Engineer: The target is filamentous hemagglutinin from Gammaproteobacteria, possibly just one domain of it: MKKTHTSIPKVTAELTDKETGKKFTDTNQGNRPDFFLGEHSRPTLINDVVQAKIDKRPNKSFPNGSMASAHAEVGTIQQAYEKGMTHGRDMKMTVTGEKICDYCRGDIVKMASKSGLKSLTVFEKETGKILYWQQGMRKFTMEEPK

The starting minibinder is: MSRRQKRKLRRLLKRIDRALVYTKAFDELELDDLEDLIIEIKELIKEGGSEREIRKYLREIRRIIRKNAPKAPDYLYFFNYGYYQVFR

Predicted structure:
Amino acid sequence: MKKTHTSIPKVTAELTDKETGKKFTDTNQGNRPDFFLGEHSRPTLINDVVQAKIDKRPNKSFPNGSMASAHAEVGTIQQAYEKGMTHGRDMKMTVTGEKICDYCRGDIVKMASKSGLKSLTVFEKETGKILYWQQGMRKFTMEEPK
Amino acid sequence: MSRRQKRKLRRLLKRIDRALVYTKAFDELELDDLEDLIIEIKELIKEGGSEREIRKYLREIRRIIRKNAPKAPDYLYFFNYGYYQVFR
């Protein structure tokens, strides 16, 4: 138990198919210390996009190109995709622990698009904000909570 | 930067963000670059970063928009307007 003093918040995501109720869960990369084992280094759907960012800005760190560095949100979509359960689906996601990192919003959109999701609604529990995407959108739109 | 300049810059960045939702003007890497540049500027505003560094990133946003101006000419217009509102 290495980080008990800092109490670093665990970020979790739960992706749910709105029609079937099937669920996929994951945590942020800081809670997956074994990510560097062979299978955990496998590329995500956006590996090429992330590598292109790295090539252009080699002095910056970019997550989400492999499962070893994937944030919880990306990880749930990758898992659903690998099981063949994303194409044409309307899905919802709850993110708990922290708000979604600003850089990750774009990556989540690309994961949703490349996985073939029909739509994705993301609820940020910490802020109460709802982010919405559907096919054709290049970014989330934000809905204010009531 | 002054509080007024920061506010106007945030407004410009928000207008760019909204314009990107359905845009067809940019390829995937250009879209990523635009999004990343917006994030970088927001961090500089928050941390009190130098105006020179913010202008550098804004010039790169303008370059990407200008390269693609035939596909979306209104973007260059509102970017230039917002830029001059921030800096004069």
């Amino acid at each position: 138990m290495k980080k008990t003093h800092t109490s670093i918040p665990k970020v979790t995501a739960e992706l749910t198919d709105k029609e079937t109720g099937k669920k996929f869960t994951d945590t942020n990369q800081g809670n997956r210390p074994d990510f560097f084992l062979g299978e955990h280094s496998r590329p995500t759907l956006i590996n090429d996009v992330v590598q292109a960012k790295i090539d252009k800005r080699p002095n910056k760190s970019f997550p989400n190109g492999s499962m070893a560095s994937a944030h919880a949100e990306v990880g749930t979509i990758q898992q659903a995709y690998e099981k063949g359960m994303t194409h044409g689906r309307d899905m919802k996601m709850t993110v708990t622990g922290e708000k979604i990192c600003d850089y990750c919003r774009g990556d989540i959109v690309k994961m949703a698009s490349k996985s073939g999701l029909k739509s994705l609604t993301v609820f940020e529990k910490e802020t109460g904000k709802i982010l919405y995407w559907q096919q054709g959108m290049r970014k989330f739109t934000m809905e204010e909570p009531k | 930067m002054s509080r007024r300049q920061k506010r106007k810059l945030r407004r410009l960045l928000k207008r760019i963000d909204r314009a990107l939702v359905y845009t067809k003007a940019f390829d995937e890497l250009e879209l990523d670059d635009l999004e990343d540049l917006i994030i970088e500027i927001k961090e500089l505003i928050k941390e009190g970063g130098s105006e020179r560094e913010i202008r550098k990133y804004l010039r790169e946003i303008r370059r990407i928009i200008r390269k693609n101006a035939p596909k979306a000419p209104d973007y260059l217009y509102f970017f230039n307007y917002g830029y001059y509102q921030v800096f004069r």

Analyst: All structures and binding changes here come from a computational model, so they are predictions rather than measurements.

Engineer: The first round is D74E. The binder's D74, in helix 4, has no lasting contact with the target. Does the mutation weaken binding?

Analyst: No, predicted binding looks unaffected. E74 also stays clear of the target and keeps the same charge. The starting design remains the parent.

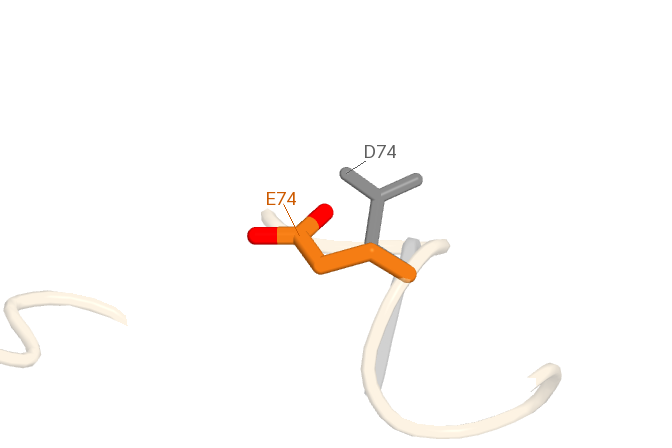
D74E, with no target residue near enough to draw; close-ups show old side chains in gray, new ones in orange and target residues in blue. These views use one predicted model apiece and draw its polar contacts as dashes; only those that persist from model to model count as bonds in the text.

Engineer: E28, in helix 2, only grazes the target's K110 and R138. Characterise the effect of E28R.

Analyst: Very unfavourable: predicted binding suffers badly, and the model cannot place the binder reliably. Reversing the charge beside lysine and arginine probably turns attraction into repulsion.

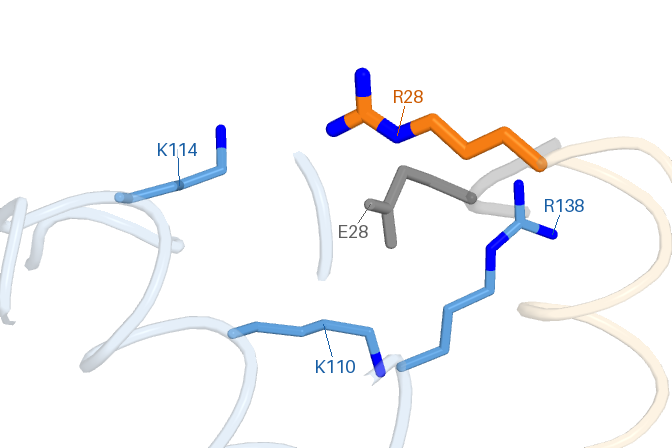
E28R with the target's K110, K114 and R138.

Engineer: D33, also in helix 2, rests against the target's K56 and forms a salt bridge with it. How would D33G fare against the parent?

Analyst: Likely worse, with no dependable pose. Glycine cannot make that salt bridge and may also loosen the helix.

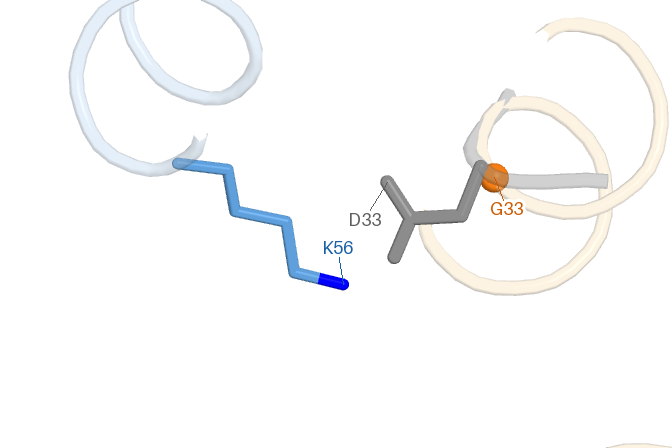
D33G with the target's K56.

Engineer: D17, in helix 1, forms a salt bridge with the target's K139. Does D17T bind more tightly or more loosely?

Analyst: Far more loosely, the model predicts, and the pose becomes uncertain. Threonine is uncharged and less suited to helices, so the link to K139 is probably lost.

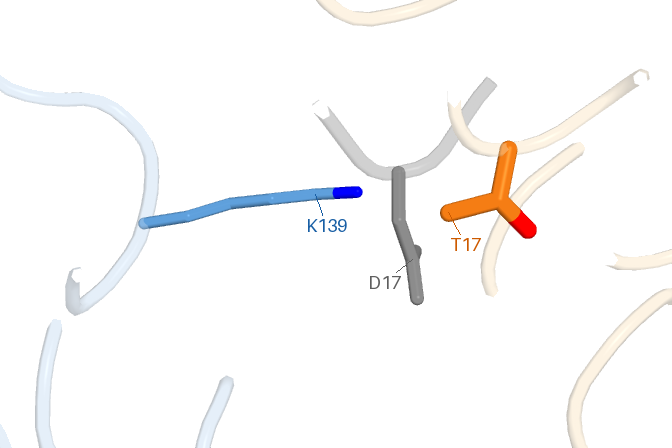
D17T with the target's K139.

Engineer: V21, in helix 1, lies against the target's M137 and T141, with a backbone-to-backbone hydrogen bond to R138. E35, in helix 2, pairs with the target's K139. Would I regret ordering V21H with E35Q?

Analyst: Probably; predicted binding gets much worse, and no clear pose emerges. Histidine may fit the valine's site poorly, and glutamine gives up a charge pair, but their effects cannot be separated.

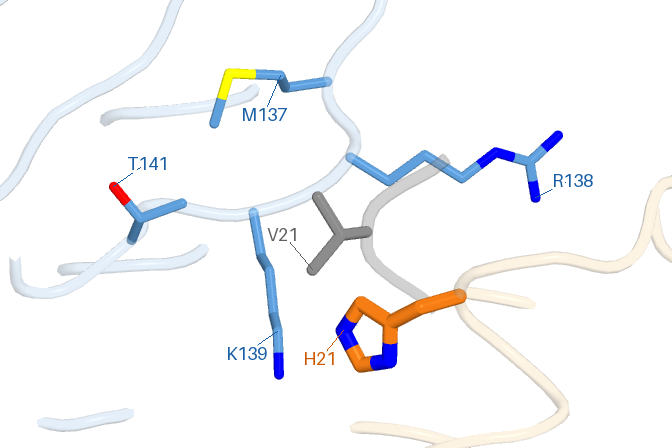
V21H with the target's M137, R138, K139 and T141.

Engineer: Does E35W alone, replacing that salt bridge partner of K139, weaken binding?

Analyst: Yes, in the prediction it does. W35 lies against the target's K139, but that contact apparently cannot make up for the missing charge.

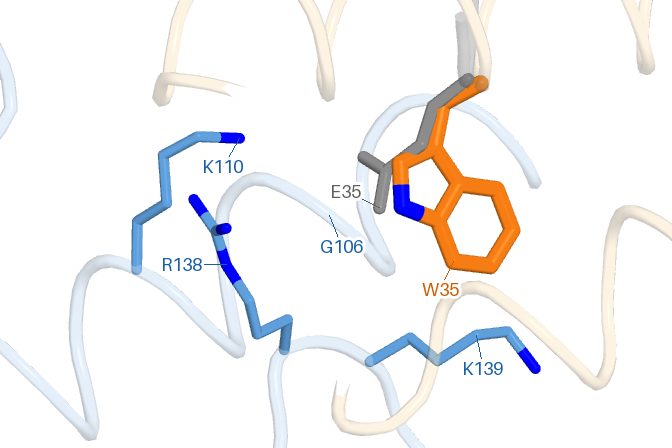
E35W with the target's G106, K110, R138 and K139.

Engineer: Next, V21E replaces the valine against the target's M137 and T141, and L31Y replaces a helix 2 leucine resting on the target's R138. What is their effect?

Analyst: Unfavourable: modelled binding suffers, and the binder's placement is doubtful. A charge may be unwelcome against methionine, though the tyrosine could equally be responsible.

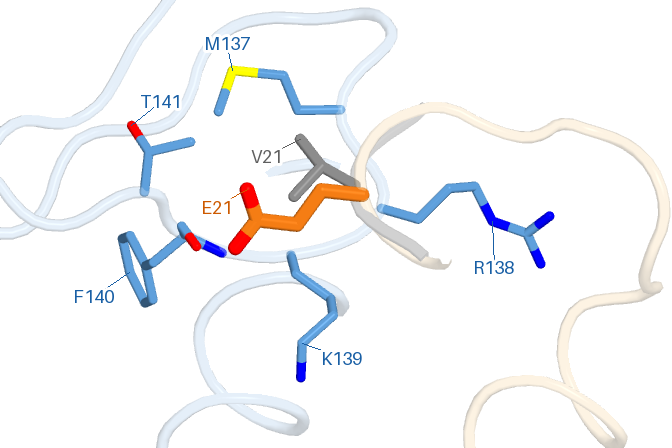
V21E laid onto the parent's pose, with the target's M137, R138, K139, F140 and T141.

Engineer: L37, in helix 2, just brushes the target's R57. How would the binder fare with L37W?

Analyst: Likely on par with the parent. W37 settles against R57, as aromatic rings often do with arginine, but the added contact brings no evident gain, so it is not kept.

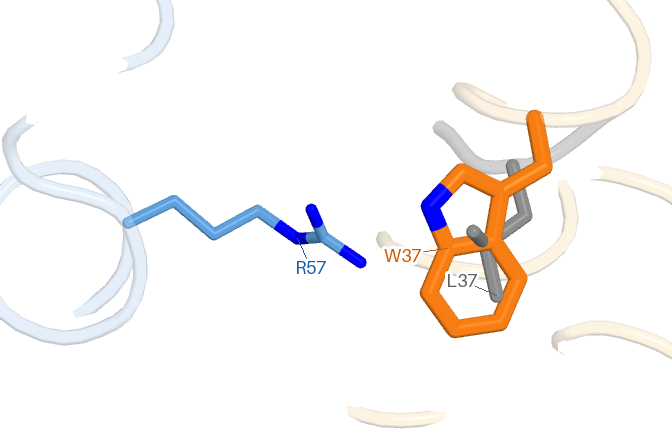
L37W with the target's R57.

Engineer: D32, in helix 2, forms a salt bridge with the target's K110, while R63, in helix 3, has no regular target contact. Is binding tighter or looser with D32W and R63D?

Analyst: Looser, by prediction, and without a trustworthy pose. Trading a salt bridge for a bulky ring is a plausible cause, but R63D could also disturb the binder itself.

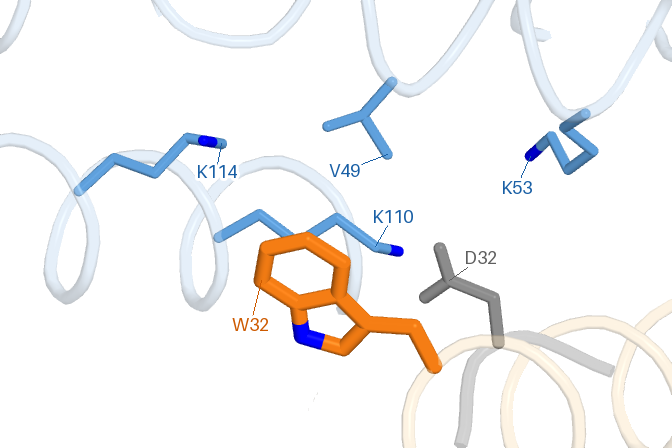
D32W with the target's V49, K53, K110 and K114.

Engineer: The binder's D27 sits in a loop, in marginal contact with the target's R138. Is D27Q something I'd regret ordering?

Analyst: Probably; computed binding gets worse and the pose is unsettled. So faint a contact explains little, though aspartate may offer longer-range attraction or help shape the loop.

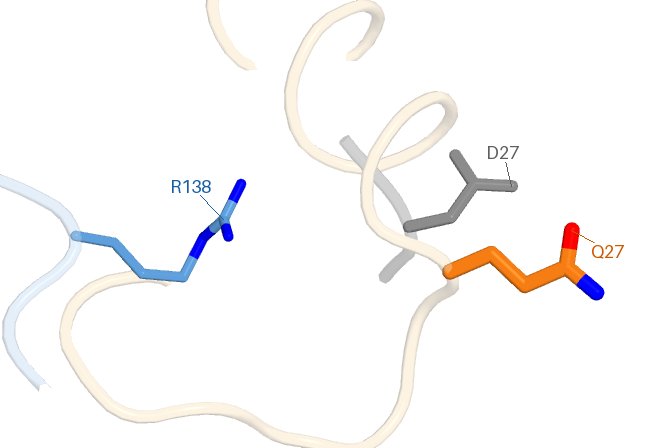
D27Q with the target's R138.

Engineer: E40, in helix 2, has a salt bridge to the target's K60 and a hydrogen bond to its Y103. Does E40Q weaken binding?

Analyst: No, it looks unaffected in the model. Q40 loses both bonds and only skims Y103, but the binder's D36 gains a salt bridge with the target's R57, which may compensate. The parent is still the starting design.

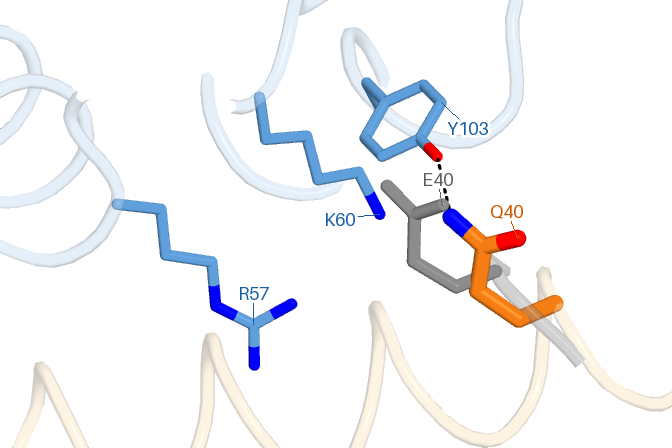
E40Q with the target's R57, K60 and Y103.

Engineer: In helix 1, D17 pairs with the target's K139 and L20 leans on that same lysine. Characterise D17Q together with L20E.

Analyst: Unfavourable: predicted binding suffers, with no reliable placement. As with D17T, position 17 loses its charge, and a glutamate nearby does not rescue the design. Losing leucine's nonpolar contact may contribute too.

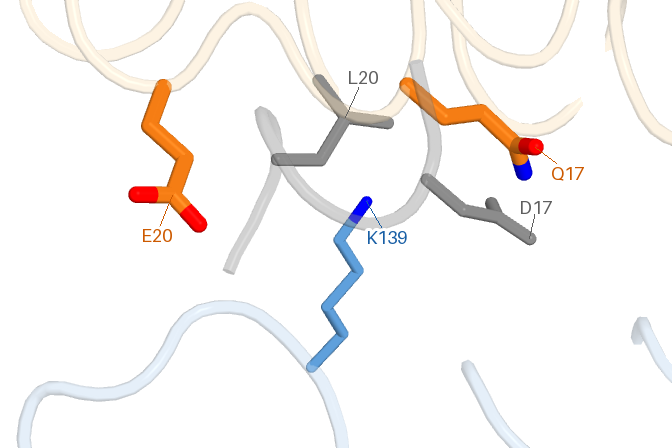
D17Q and L20E with the target's K139.

Engineer: D36, in helix 2, lightly touches the target's K53, R57, F62 and Y103. Q85, in helix 4, has no persistent target contact. How would D36F with Q85E fare?

Analyst: Likely far better, and this becomes the parent. F36 nestles against the target's R57, K60, F62 and Y103, while E85 stays off the interface. The ring probably suits a patch formed by aromatic residues and the hydrocarbon stems of basic side chains. That points to D36F, but neither mutation appears alone, and E85's charge could help.

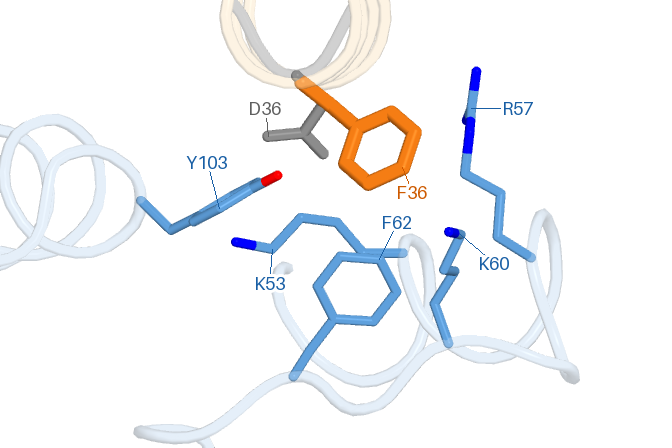
D36F with the target's K53, R57, K60, F62 and Y103.

Engineer: L12, in helix 1, makes no sustained target contact. Does L12M bind more tightly or more loosely than the new parent?

Analyst: More loosely, according to the model. M12 also stays away from the target, so the contacts offer no explanation. The parent keeps its leucine.

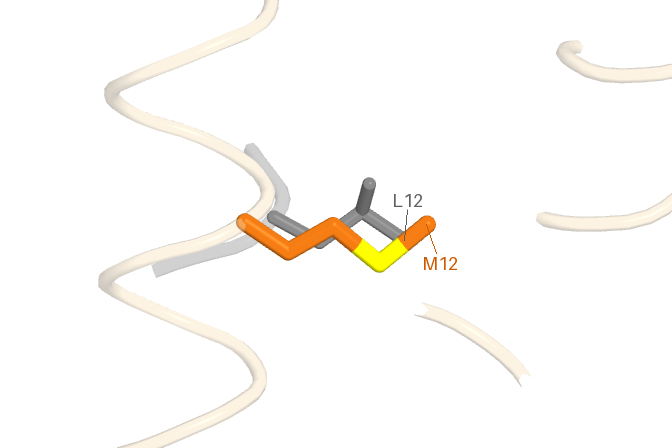
L12M, with no target residue near enough to draw.

Engineer: Back to L31, which rests on the target's R138. Would I regret ordering L31F?

Analyst: No, it improves predicted binding and joins D36F and Q85E in the parent. F31 lies against both R138 and K139, probably because a broad ring covers their long side chains better. The binder's E28 also gains a salt bridge to the target's K110, while D33 stops lying snugly against the target's K56. Tyrosine here came only with V21E, so that earlier round could not judge a ring on its own.

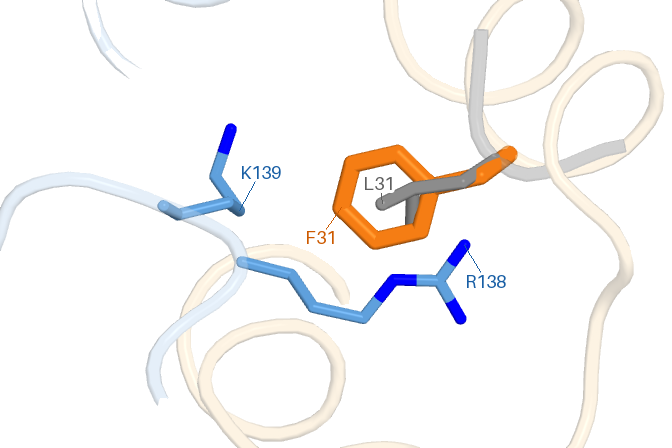
L31F with the target's R138 and K139.

Engineer: The parent's D33 now forms salt bridges with the target's K56 and R57. Does D33V weaken binding?

Analyst: Yes, it is predicted to. V33 hardly reaches R57, and the binder's F36 loses its hold on that arginine. Both glycine and valine do worse here, which suggests the negative charge matters, although neither is ideal in a helix.

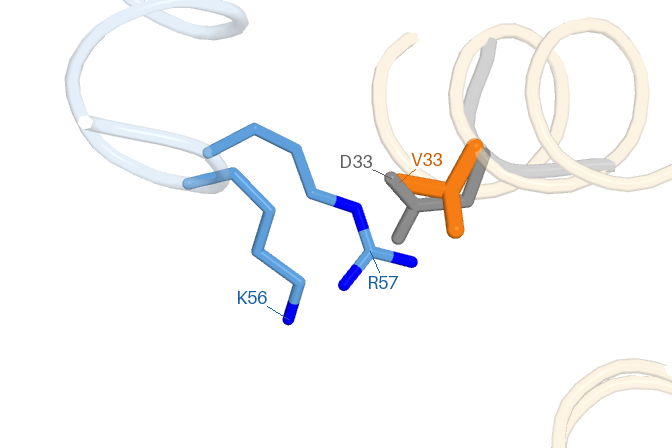
D33V with the target's K56 and R57.

Engineer: Which design comes out best overall?

Analyst: The one carrying L31F, D36F and Q85E. It is predicted to bind far better than the start, and its modelled interface is confident: MSRRQKRKLRRLLKRIDRALVYTKAFDELEFDDLEFLIIEIKELIKEGGSEREIRKYLREIRRIIRKNAPKAPDYLYFFNYGYYEVFR

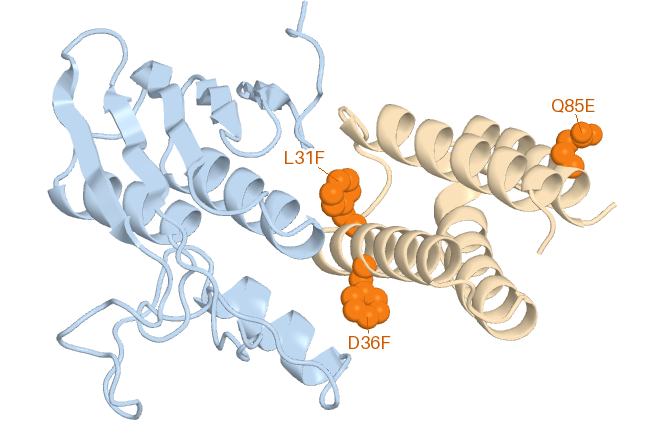
The final complex, with the target in pale blue, the binder in pale orange and side chains that differ from the start as orange spheres.

Engineer: So what does this target want from a binder?

Analyst: The predictions favour acidic side chains facing its lysines and arginines. The binder's D17 and E35 pair with the target's K139, E28 with K110 and K114, and D33 with K56 and R57. D32 also pairs with K110, though it is never changed alone. The loop's D27 seems worth keeping, whereas E40 tolerates glutamine.

Among those charges, the model favours phenylalanine at binder position 31, against the target's R138 and K139, and probably at 36, against R57, K60, F62 and Y103. The best design also retains nonpolar contacts from L20, V21, Y22 and I39, and hydrogen bonds from V21, T23 and F26 to the target's R138, all involving backbone atoms.

The predictions argue against a positive charge at binder position 28, removing the charge at 17, 33 or 35 and, less certainly, polar replacements for V21. Rings look most useful where they deepen a light or nonpolar contact without costing a salt bridge, and even then, as L37W shows, extra contact need not improve predicted binding.